# Editing a Minibinder Against Type III Pantothenate Kinase

The target is a type III pantothenate kinase from Bacillota, an enzyme that catalyzes the first step of coenzyme A biosynthesis.

Target sequence: MILAIDTGNTHTVIGCIHANGEIVEIMRIESNLYKTEYEYAASIKLVLELNGVDLSEIEGAVISSVVPPLTVVLKKAVKIVTGVDSLVLGAGVKTGLPIVIDDPGTIAADLVATAVAAKEYYPLPCIIIDMGTATTVTVVDSKGRYIGGAILPGVSLSMNALTTGTSLLPKIELTPPNKVIASNTVECMKSGIIYGAAGAIDGVLSRFTEALQAGGDEEWSIVATGGVAGTICPCCRHDIILDDNLLLKGLHIIWEKNRRNKKKDNR

Starting binder sequence: DEEEEIKRELRKIAAFFYWNFDDEDDDEEFKEYRRKRAREAIELLKELDPSINYDEFLDDPEALHQLASELYEEFEAEER

Predicted complex (target, then binder):
């Protein structure tokens, strides 16, 4: 069993990955530069124990982070709780995913891990829809290379724009409307946000699949991840596979790849 | 302007080698692509700090990432 940690600028996700590939998201916390390693260790230990996790069964850890000071603190916290060292995704770490784009500085670590999982588990070329803070549509080509994509506004941003930009519109839950052509304000908002997002994704997918076909590909897979993907992607006109575990699967693959190389170096 | 272009190139170099660490499982087409990017990076880095022997870094993506990141941070700090 390993501990997988993804640290963004606003949130940190910590999950366990069982030897059989079963993944449990344990904790989503605020990325807080003022917490000490012991404060994080206490939080991690408590959540693991509340979920019945035997700490002695944790054999490794992997961290993807865009917040270096927090990376150091989280490495120490994991060591305190489990006694294991953490692999930090970065320079010197093999991902198995060649990245062939003009400006890779736009790629977040979670997108790399997600693409690593897509490369491993889905037929190539694979179009990846990640519905997080932004919605991204990216491609791993038939040679297994990350070649780029598109960035769209996230669904939550669109919802917040309606409620923040007008004082008369209510906050809504993101559930499908009863009718596409809705007849009250709440249902009109649901329809517009859901079918608008689905339509935008469909428009991008149509252009991407045309480009892949023009490049000689006759088949592709489309996989989506992210909290709202289960609501939005069924409204799309493409065959989209939902996999909410892409990020953690990717971190696990990267950990395994670098564990194997460590064994080779020790020989 | 010229300083902003240098910072942009340093950020691109740092990001590229952060993600494309040397991997013996890479195919030869990608290894050659990465080596081409390393030669381009080395030419920029030589202009900025000629005191370092960069030839040893042609096949050292981690070192190229670190050097580009350090120079980028120096340019950012000077703007403050």
């Amino acid at each position: 069993m390993i501990l997988a940690i993804d640290t963004g600028n606003t949130h940190t996700v910590i999950g366990c990955i069982h030897a059989n590939g079963e993944i449990v998201e344990i904790m989503r916390i605020e990325s807080n530069l003022y917490k000490t390693e012991y404060e994080y260790a206490a939080s991690i230990k408590l959540v693991l124990e509340l979920n019945g996790v035997d700490l002695s069964e944790i054999e490794g850890a992997v961290i993807s982070s865009v917040v270096p000071p927090l990376t150091v603190v989280l490495k120490k916290a994991v060591k305190i709780v489990t006694g294991v060292d953490s692999l930090v995704l970065g320079a010197g770490v093999k991902t198995g995913l060649p990245i062939v784009i003009d400006d890779p500085g736009t790629i977040a670590a979670d997108l790399v891990a997600t693409a690593v999982a897509a490369k491993e588990y889905y037929p190539l070329p694979c179009i990846i829809i990640d519905m997080g803070t932004a919605t991204t549509v990216t491609v791993v080509d038939s040679k297994g290379r990350y070649i780029g994509g598109a960035i769209l506004p996230g669904v939550s941003l669109s919802m917040n724009a309606l409620t923040t930009g007008t004082s008369l519109l209510p906050k809504i839950e993101l559930t499908p409307p009863n009718k596409v052509i809705a007849s009250n304000t709440v249902e009109c908002m649901k329809s517009g946000i859901i079918y608008g997002a689905a339509g935008a994704i469909d428009g991008v997918l149509s252009r991407f699949t045309e480009a892949l076909q023009a490049g000689g590909d006759e088949e592709w897979s489309i996989v989506a991840t992210g909290g709202v993907a289960g609501t939005i992607c069924p409204c799309c006109r493409h065959d989209i596979i939902l996999d909410d575990n892409l990020l953690l699967k990717g971190l696990h693959i990267i950990w395994e790849k670098n564990r194997r190389n460590k064994k080779k170096d020790n020989r | 302007d010229e300083e902003e272009e240098i910072k942009r190139e340093l950020r691109k170099i740092a990001a590229f080698f952060y993600w494309n660490f040397d991997d013996e499982d890479d195919d030869e087409e990608f290894k050659e692509y990465r080596r081409k990017r390393a030669r381009e990076a080395i030419e920029l880095l030589k202009e900025l700090d000629p005191s370092i022997n960069y030839d040893e870094f042609l096949d050292d993506p981690e070192a190229l990432h670190q050097l580009a990141s350090e120079l980028y941070e120096e340019f950012e700090a000077e703007e403050r």

The site is a loop-rich stretch of the target from Leu89 to Val112, offering nonpolar side chains and accessible backbone, together with the positively charged Lys143, Arg145 and Lys257. The 80-residue binder initially meets it with helix 1, helix 2 and the loop between them. All structures and outcomes here are computed, and none has been checked by experiment. Each round edits the template, meaning the best design so far, and is judged against it.

Round 1. Applied to this binder, R11S/D27F is predicted to be highly detrimental to binding. Binder Arg11 has no steady target contact, whereas Asp27, in the loop, forms a salt bridge with target Arg145. Phenylalanine cannot pair with that charge, a plausible cause, although the variant cannot be placed reliably on the target. The template stands.

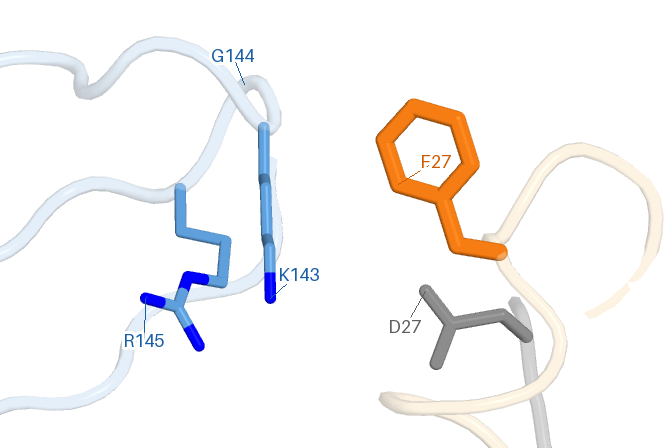
Binder edit D27F is shown near target Lys143 and Arg145, with the old side chain gray, the new one orange and target residues blue. In every panel, a dashed line is a polar contact in that particular model; a bond that most other predictions lack is treated as absent in the text.

Round 2. Predicted affinity for the D23H/Y33K variant goes down sharply. Binder Asp23 rests against target Lys94 and pairs with Lys257, while binder Tyr33 covers target Val100. No dependable complex emerges, perhaps because the edits remove a complementary charge and an aromatic surface together. Both are discarded.

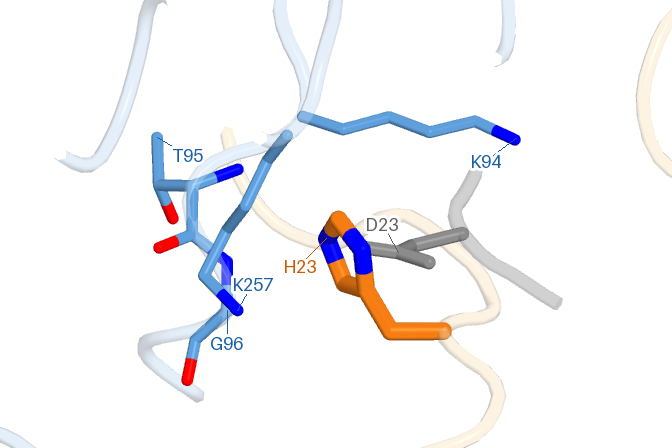
Binder edit D23H is shown with target Lys94, Thr95, Gly96 and Lys257.

Round 3. Here A15G/Y72F is examined, and modelled binding is enhanced by it. Binder Ala15 lies against target Pro104, whereas glycine only grazes Pro104 and Gly105. In helix 4, binder Phe72 reaches target Gly105, where tyrosine makes no lasting contact. Binder Trp19 also gains packing against target Gly90 and a hydrogen bond to the Ile107 backbone. Trimming a methyl and a hydroxyl may let the surfaces settle closer. Both edits enter the template.

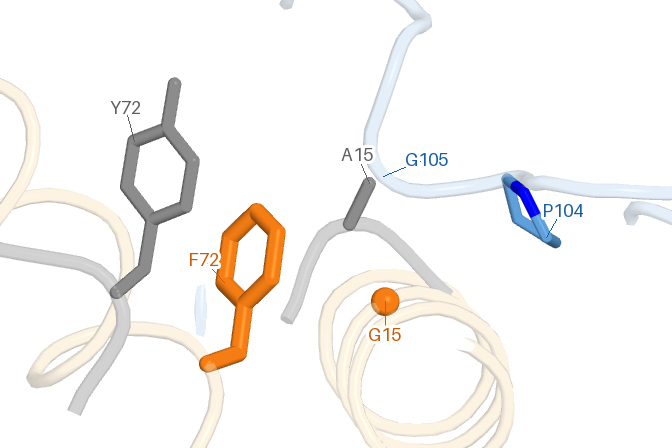
Binder edits A15G/Y72F are shown with target Pro104 and Gly105.

Round 4. Per the model, binding after E4K moves neither up nor down appreciably. Neither side chain engages the target from this position in helix 1, which probably explains why the charge reversal is tolerated. Binder Trp19 adds packing against target Pro104 without evident benefit, and the edit is not kept.

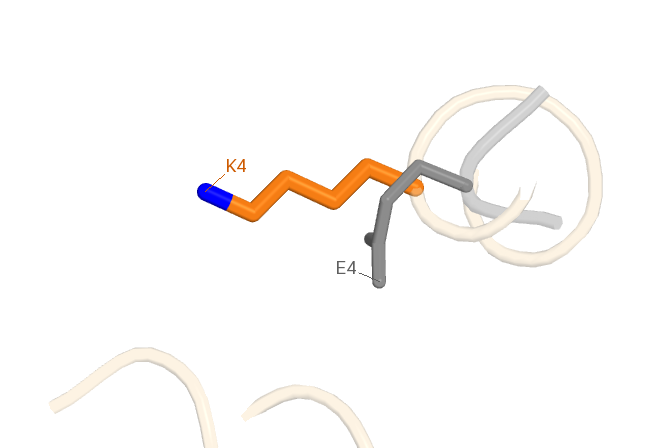
Binder edit E4K is shown, with no target residue near enough to draw.

Round 5. L10A/Y18W is predicted to be detrimental to binding. Binder residue 18 lies on target Gly90 and Ala91 with either ring, and residue 10 stays out of the interface. Binder Trp19, however, trades its contact with target Gly90 and its bond to Ile107 for packing on Thr95 and Pro104, and binder Asp23 leaves target Lys94. Either edit might shift helix 1, and the template is unchanged.

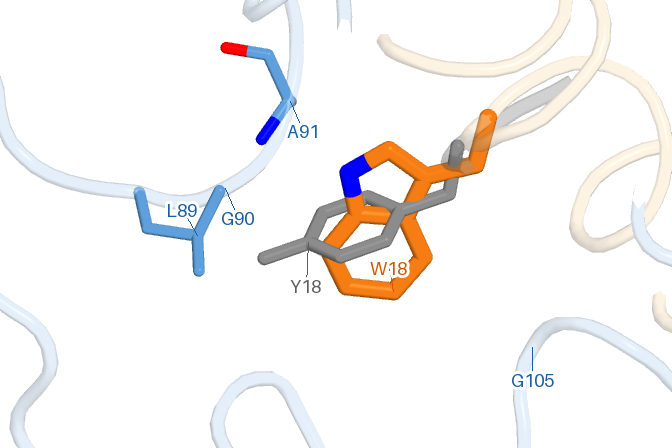
Binder edit Y18W is shown with target Leu89, Gly90, Ala91 and Gly105.

Round 6. Predicted affinity for N20L/D22V falls steeply. Binder Asn20 sits against target Ile99 and hydrogen bonds to its backbone, while binder Asp22 only brushes target Lys94. Leucine's side chain cannot make that bond, which may be why no convincing bound arrangement appears. The pair is dropped.

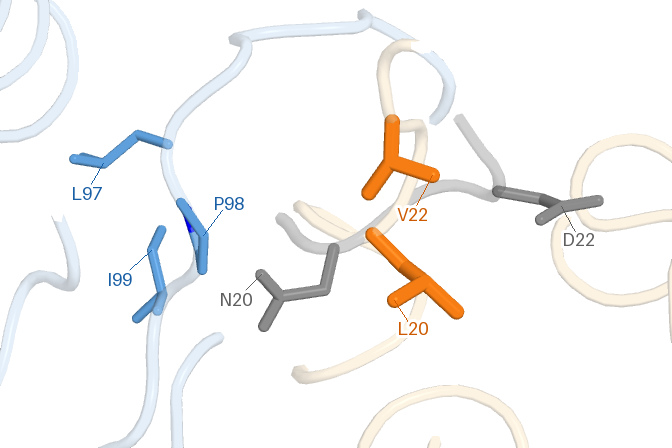
Binder edits N20L/D22V are shown with target Leu97, Pro98 and Ile99.

Round 7. Here W19Y/D23Y is examined, and expected binding is greatly diminished. Binder Trp19 nestles among target Leu89, Gly90, Ile99, Ala109 and Val112, and hydrogen bonds to the backbone of Pro104 and Ile107. Tyrosine offers less nonpolar surface at 19 and, at 23, no charge for target Lys257. Either loss could matter, but the variant's placement is too uncertain to tell. Neither edit is kept.

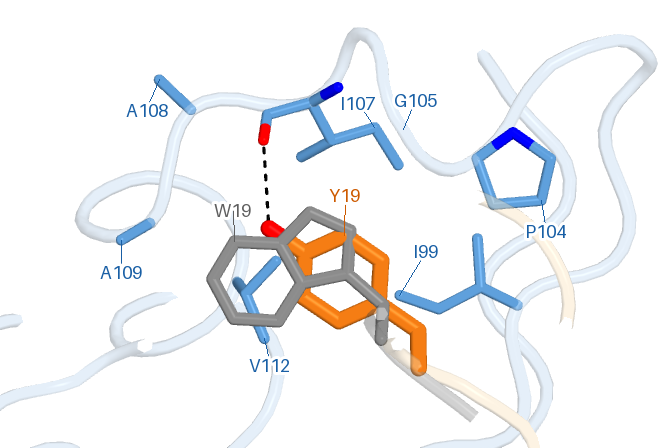
Binder edit W19Y is shown among target Ile99, Pro104, Ile107, Ala109 and Val112.

Round 8. Per the model, binding after N20Y/F72Y moves far downward. Binder Tyr20 gives up asparagine's bond to target Ile99 and lies on Gly92 and Lys94 instead, while the restored binder Tyr72 loses target Gly105. Binder Phe21 and Asp23 lose their packing on target Gly92 and Lys94, respectively, suggesting that the new ring crowds them out. The template stands.

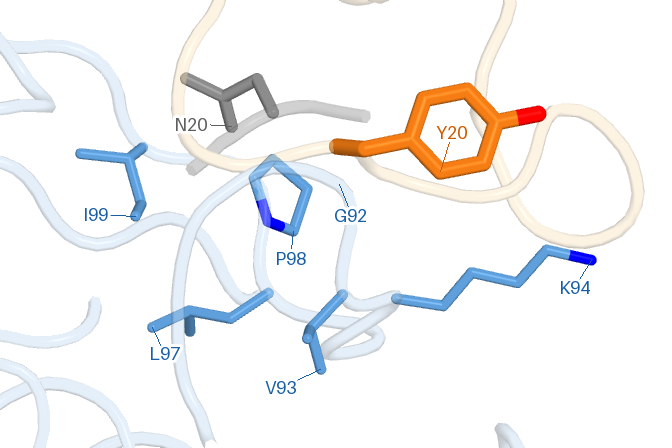
Binder edit N20Y is shown with target Gly92, Lys94, Leu97 and Ile99.

Round 9. Applied to the template, Y33F is predicted to be roughly neutral for binding. Binder Tyr33 leans on target Val100, and phenylalanine touches it only lightly. The hydroxyl thus seems dispensable, but the edit brings no clear gain and is not adopted.

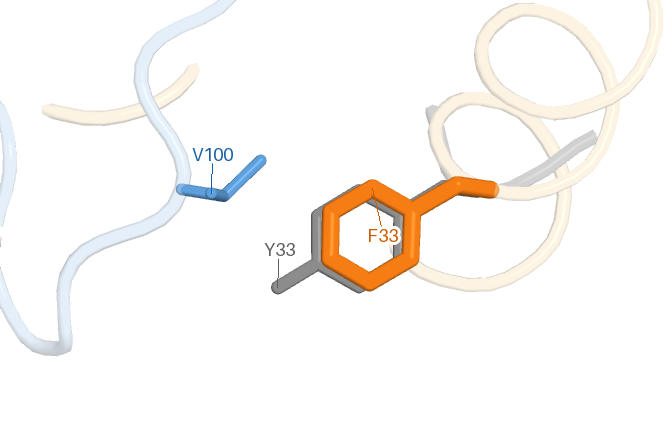
Binder edit Y33F is shown beside target Val100.

Round 10. Predicted affinity for the N20S/E73F variant goes down. Binder Ser20 is polar but apparently too short to keep asparagine's hydrogen bond and packing with target Ile99. Binder Lys12 also loses target Asp103, while binder residue 73 has no persistent contact before or after. Both edits are set aside.

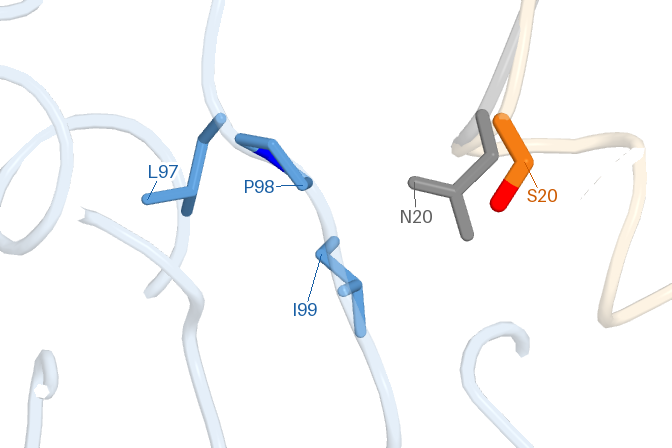
Binder edit N20S is shown with target Leu97, Pro98 and Ile99.

Round 11. Here Y18W/D22P/R37K is examined, and computed binding is enhanced. The contacts do not explain why: binder residue 18 still covers target Gly90 and Ala91, binder residue 22 still skims target Lys94, and binder residue 37 remains uninvolved. Proline may stiffen the loop, or tryptophan may cover its patch better, although round 5 shows that Y18W does not ensure a gain. All three edits join the template.

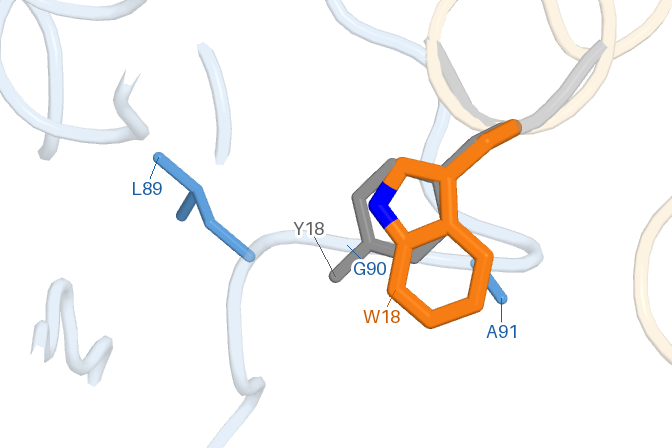
Binder edit Y18W is shown with target Leu89, Gly90 and Ala91.

Round 12. Modelled binding after G15V/P22S/D27E moves sharply downward, leaving no reliable complex to inspect. Valine may collide with target Pro104 and Gly105, which binder Gly15 just touches. Serine also removes proline's constraint on the loop, and glutamate lengthens the side chain that pairs with target Arg145. These effects cannot be separated, and the template stands.

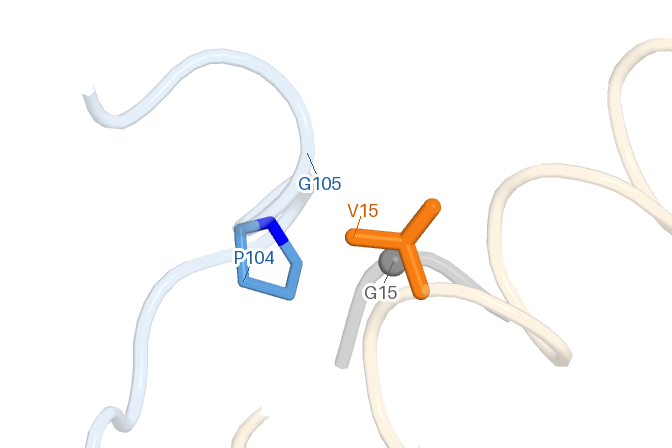
Binder edit G15V is shown with target Pro104 and Gly105.

Round 13. N20L/D23Y is predicted to be severely detrimental to binding, and the variant has no well-defined placement. The new side chains can supply neither the hydrogen bond to target Ile99 nor the salt bridge to Lys257, again suggesting that the binder loop depends on polar anchors. Both edits are rejected.

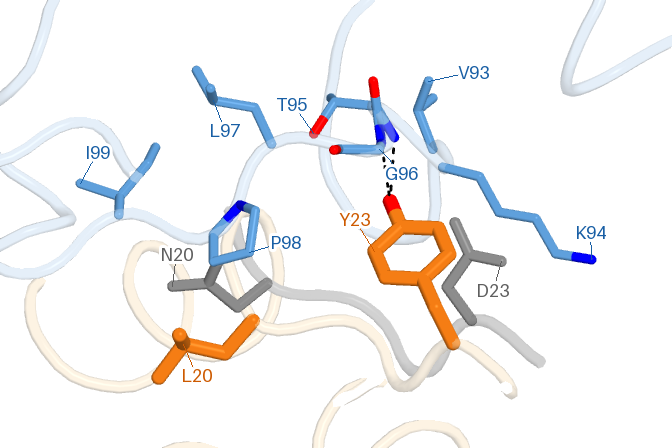
Binder edits N20L/D23Y are shown along the target stretch from Val93 to Ile99.

Round 14. Predicted affinity for D23Q/F30E/H65F drops greatly, with no trustworthy bound structure. Glutamine removes the charge facing target Lys257. Glutamate puts a charge where binder Phe30 covers the nonpolar target Pro98 and Val100. Phenylalanine cannot reproduce the hydrogen bond between binder His65 and the backbone of target Gly92. Any of these could contribute, and none is retained.

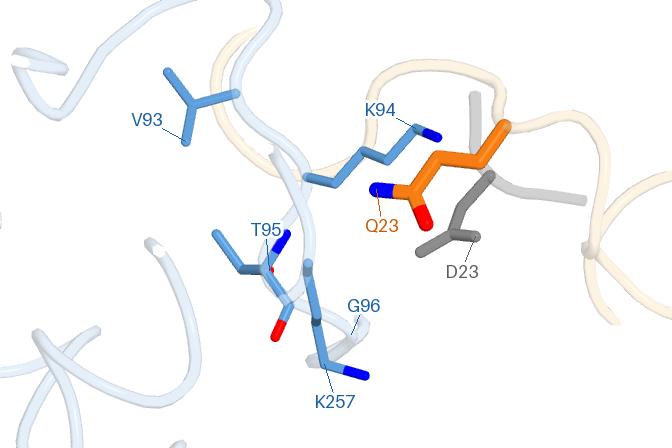
Binder edit D23Q is shown with target Lys94, Thr95, Gly96 and Lys257.

Round 15. Here F16V/W19Y is examined, and predicted binding is much diminished. Binder Val16 still meets target Pro104, though with a smaller side chain. Binder Tyr19 keeps the bond to target Ile107 and gains packing on Pro104 and Gly105, but loses Gly90, Ala109 and the bond to Pro104. As in round 7, tyrosine seems a poor substitute for tryptophan, although neither round tests it alone. The template is unchanged.

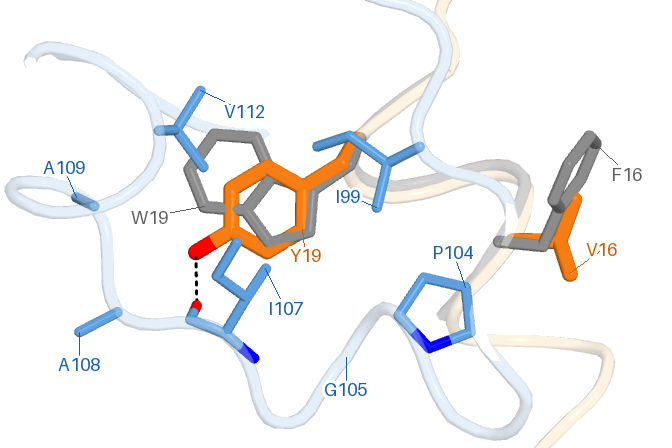
Binder edits F16V/W19Y are shown with target Ile99, Pro104, Ile107, Ala109 and Val112.

Round 16. Per the model, binding after W18L/Y33K/H65D moves downward. Binder Leu18 retains target Gly90 and Ala91, but binder Lys33 scarcely reaches target Val100, and binder Asp65 loses target Gly92. Binder Trp19 also loses its bond to target Pro104, and binder Phe72 leaves target Gly105. The decline plausibly reflects loosening at several points, and the edits are discarded.

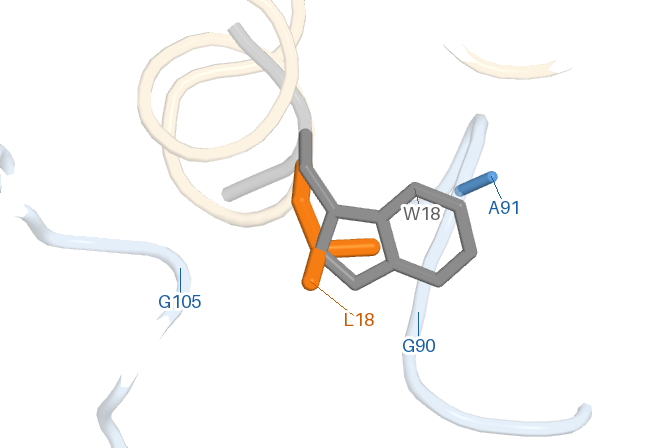
Binder edit W18L is shown with target Gly90, Ala91 and Gly105.

Round 17. Applied to the template, I52T is predicted to be beneficial for binding. Neither isoleucine nor threonine at this binder loop position holds a contact with the target, so the interface offers no explanation. An indirect effect on the binder's fold is possible. The edit is kept.

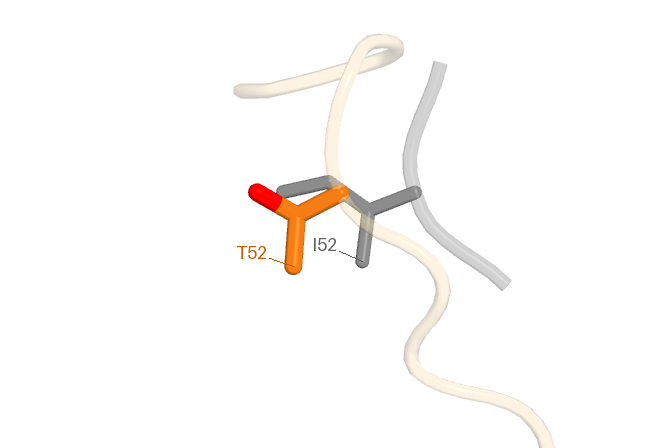
Binder edit I52T is shown, with no target residue near enough to draw.

The best design carries A15G/Y18W/D22P/R37K/I52T/Y72F. It is predicted to bind far better than the starting design, and its interface is modelled with confidence.

Final binder sequence: DEEEEIKRELRKIAGFFWWNFPDEDDDEEFKEYRRKKAREAIELLKELDPSTNYDEFLDDPEALHQLASELFEEFEAEER

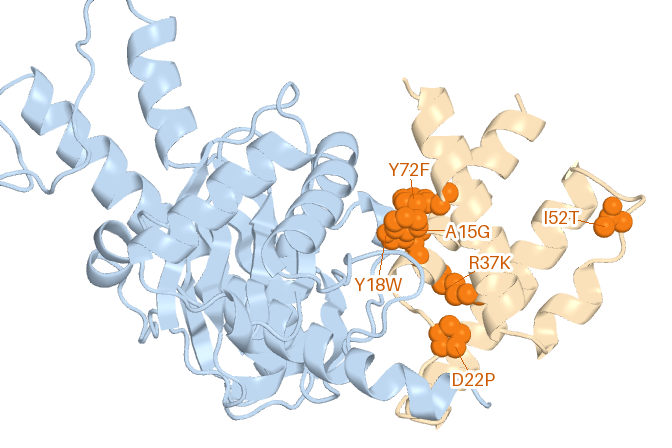
The whole final complex is shown with the target pale blue, the binder pale orange and side chains that differ from the start as orange spheres.

For this target, the predictions favor a large aromatic anchor beside well-matched polar groups. Binder Trp19 fills the nonpolar patch around target Ile99, Ala109 and Val112, binder Asn20 bonds to the backbone of target Ile99, and binder Asp23 pairs with target Lys257. Further acidic side chains at binder positions 25, 27 and 29 complement target Lys257, Arg145 and Lys143.

Around this center, the favored binder has aromatic rings at 16, 18, 21, 30 and 33, a very small residue at 15, histidine at 65 and phenylalanine at 72. The predictions argue against shrinking Trp19, replacing Asn20, removing the charge at 23 or 27, adding bulk at 15, or placing charges against target Pro98 and Val100. These cautions are inferred from combined edits, with the most consistent support at binder positions 19, 20 and 23.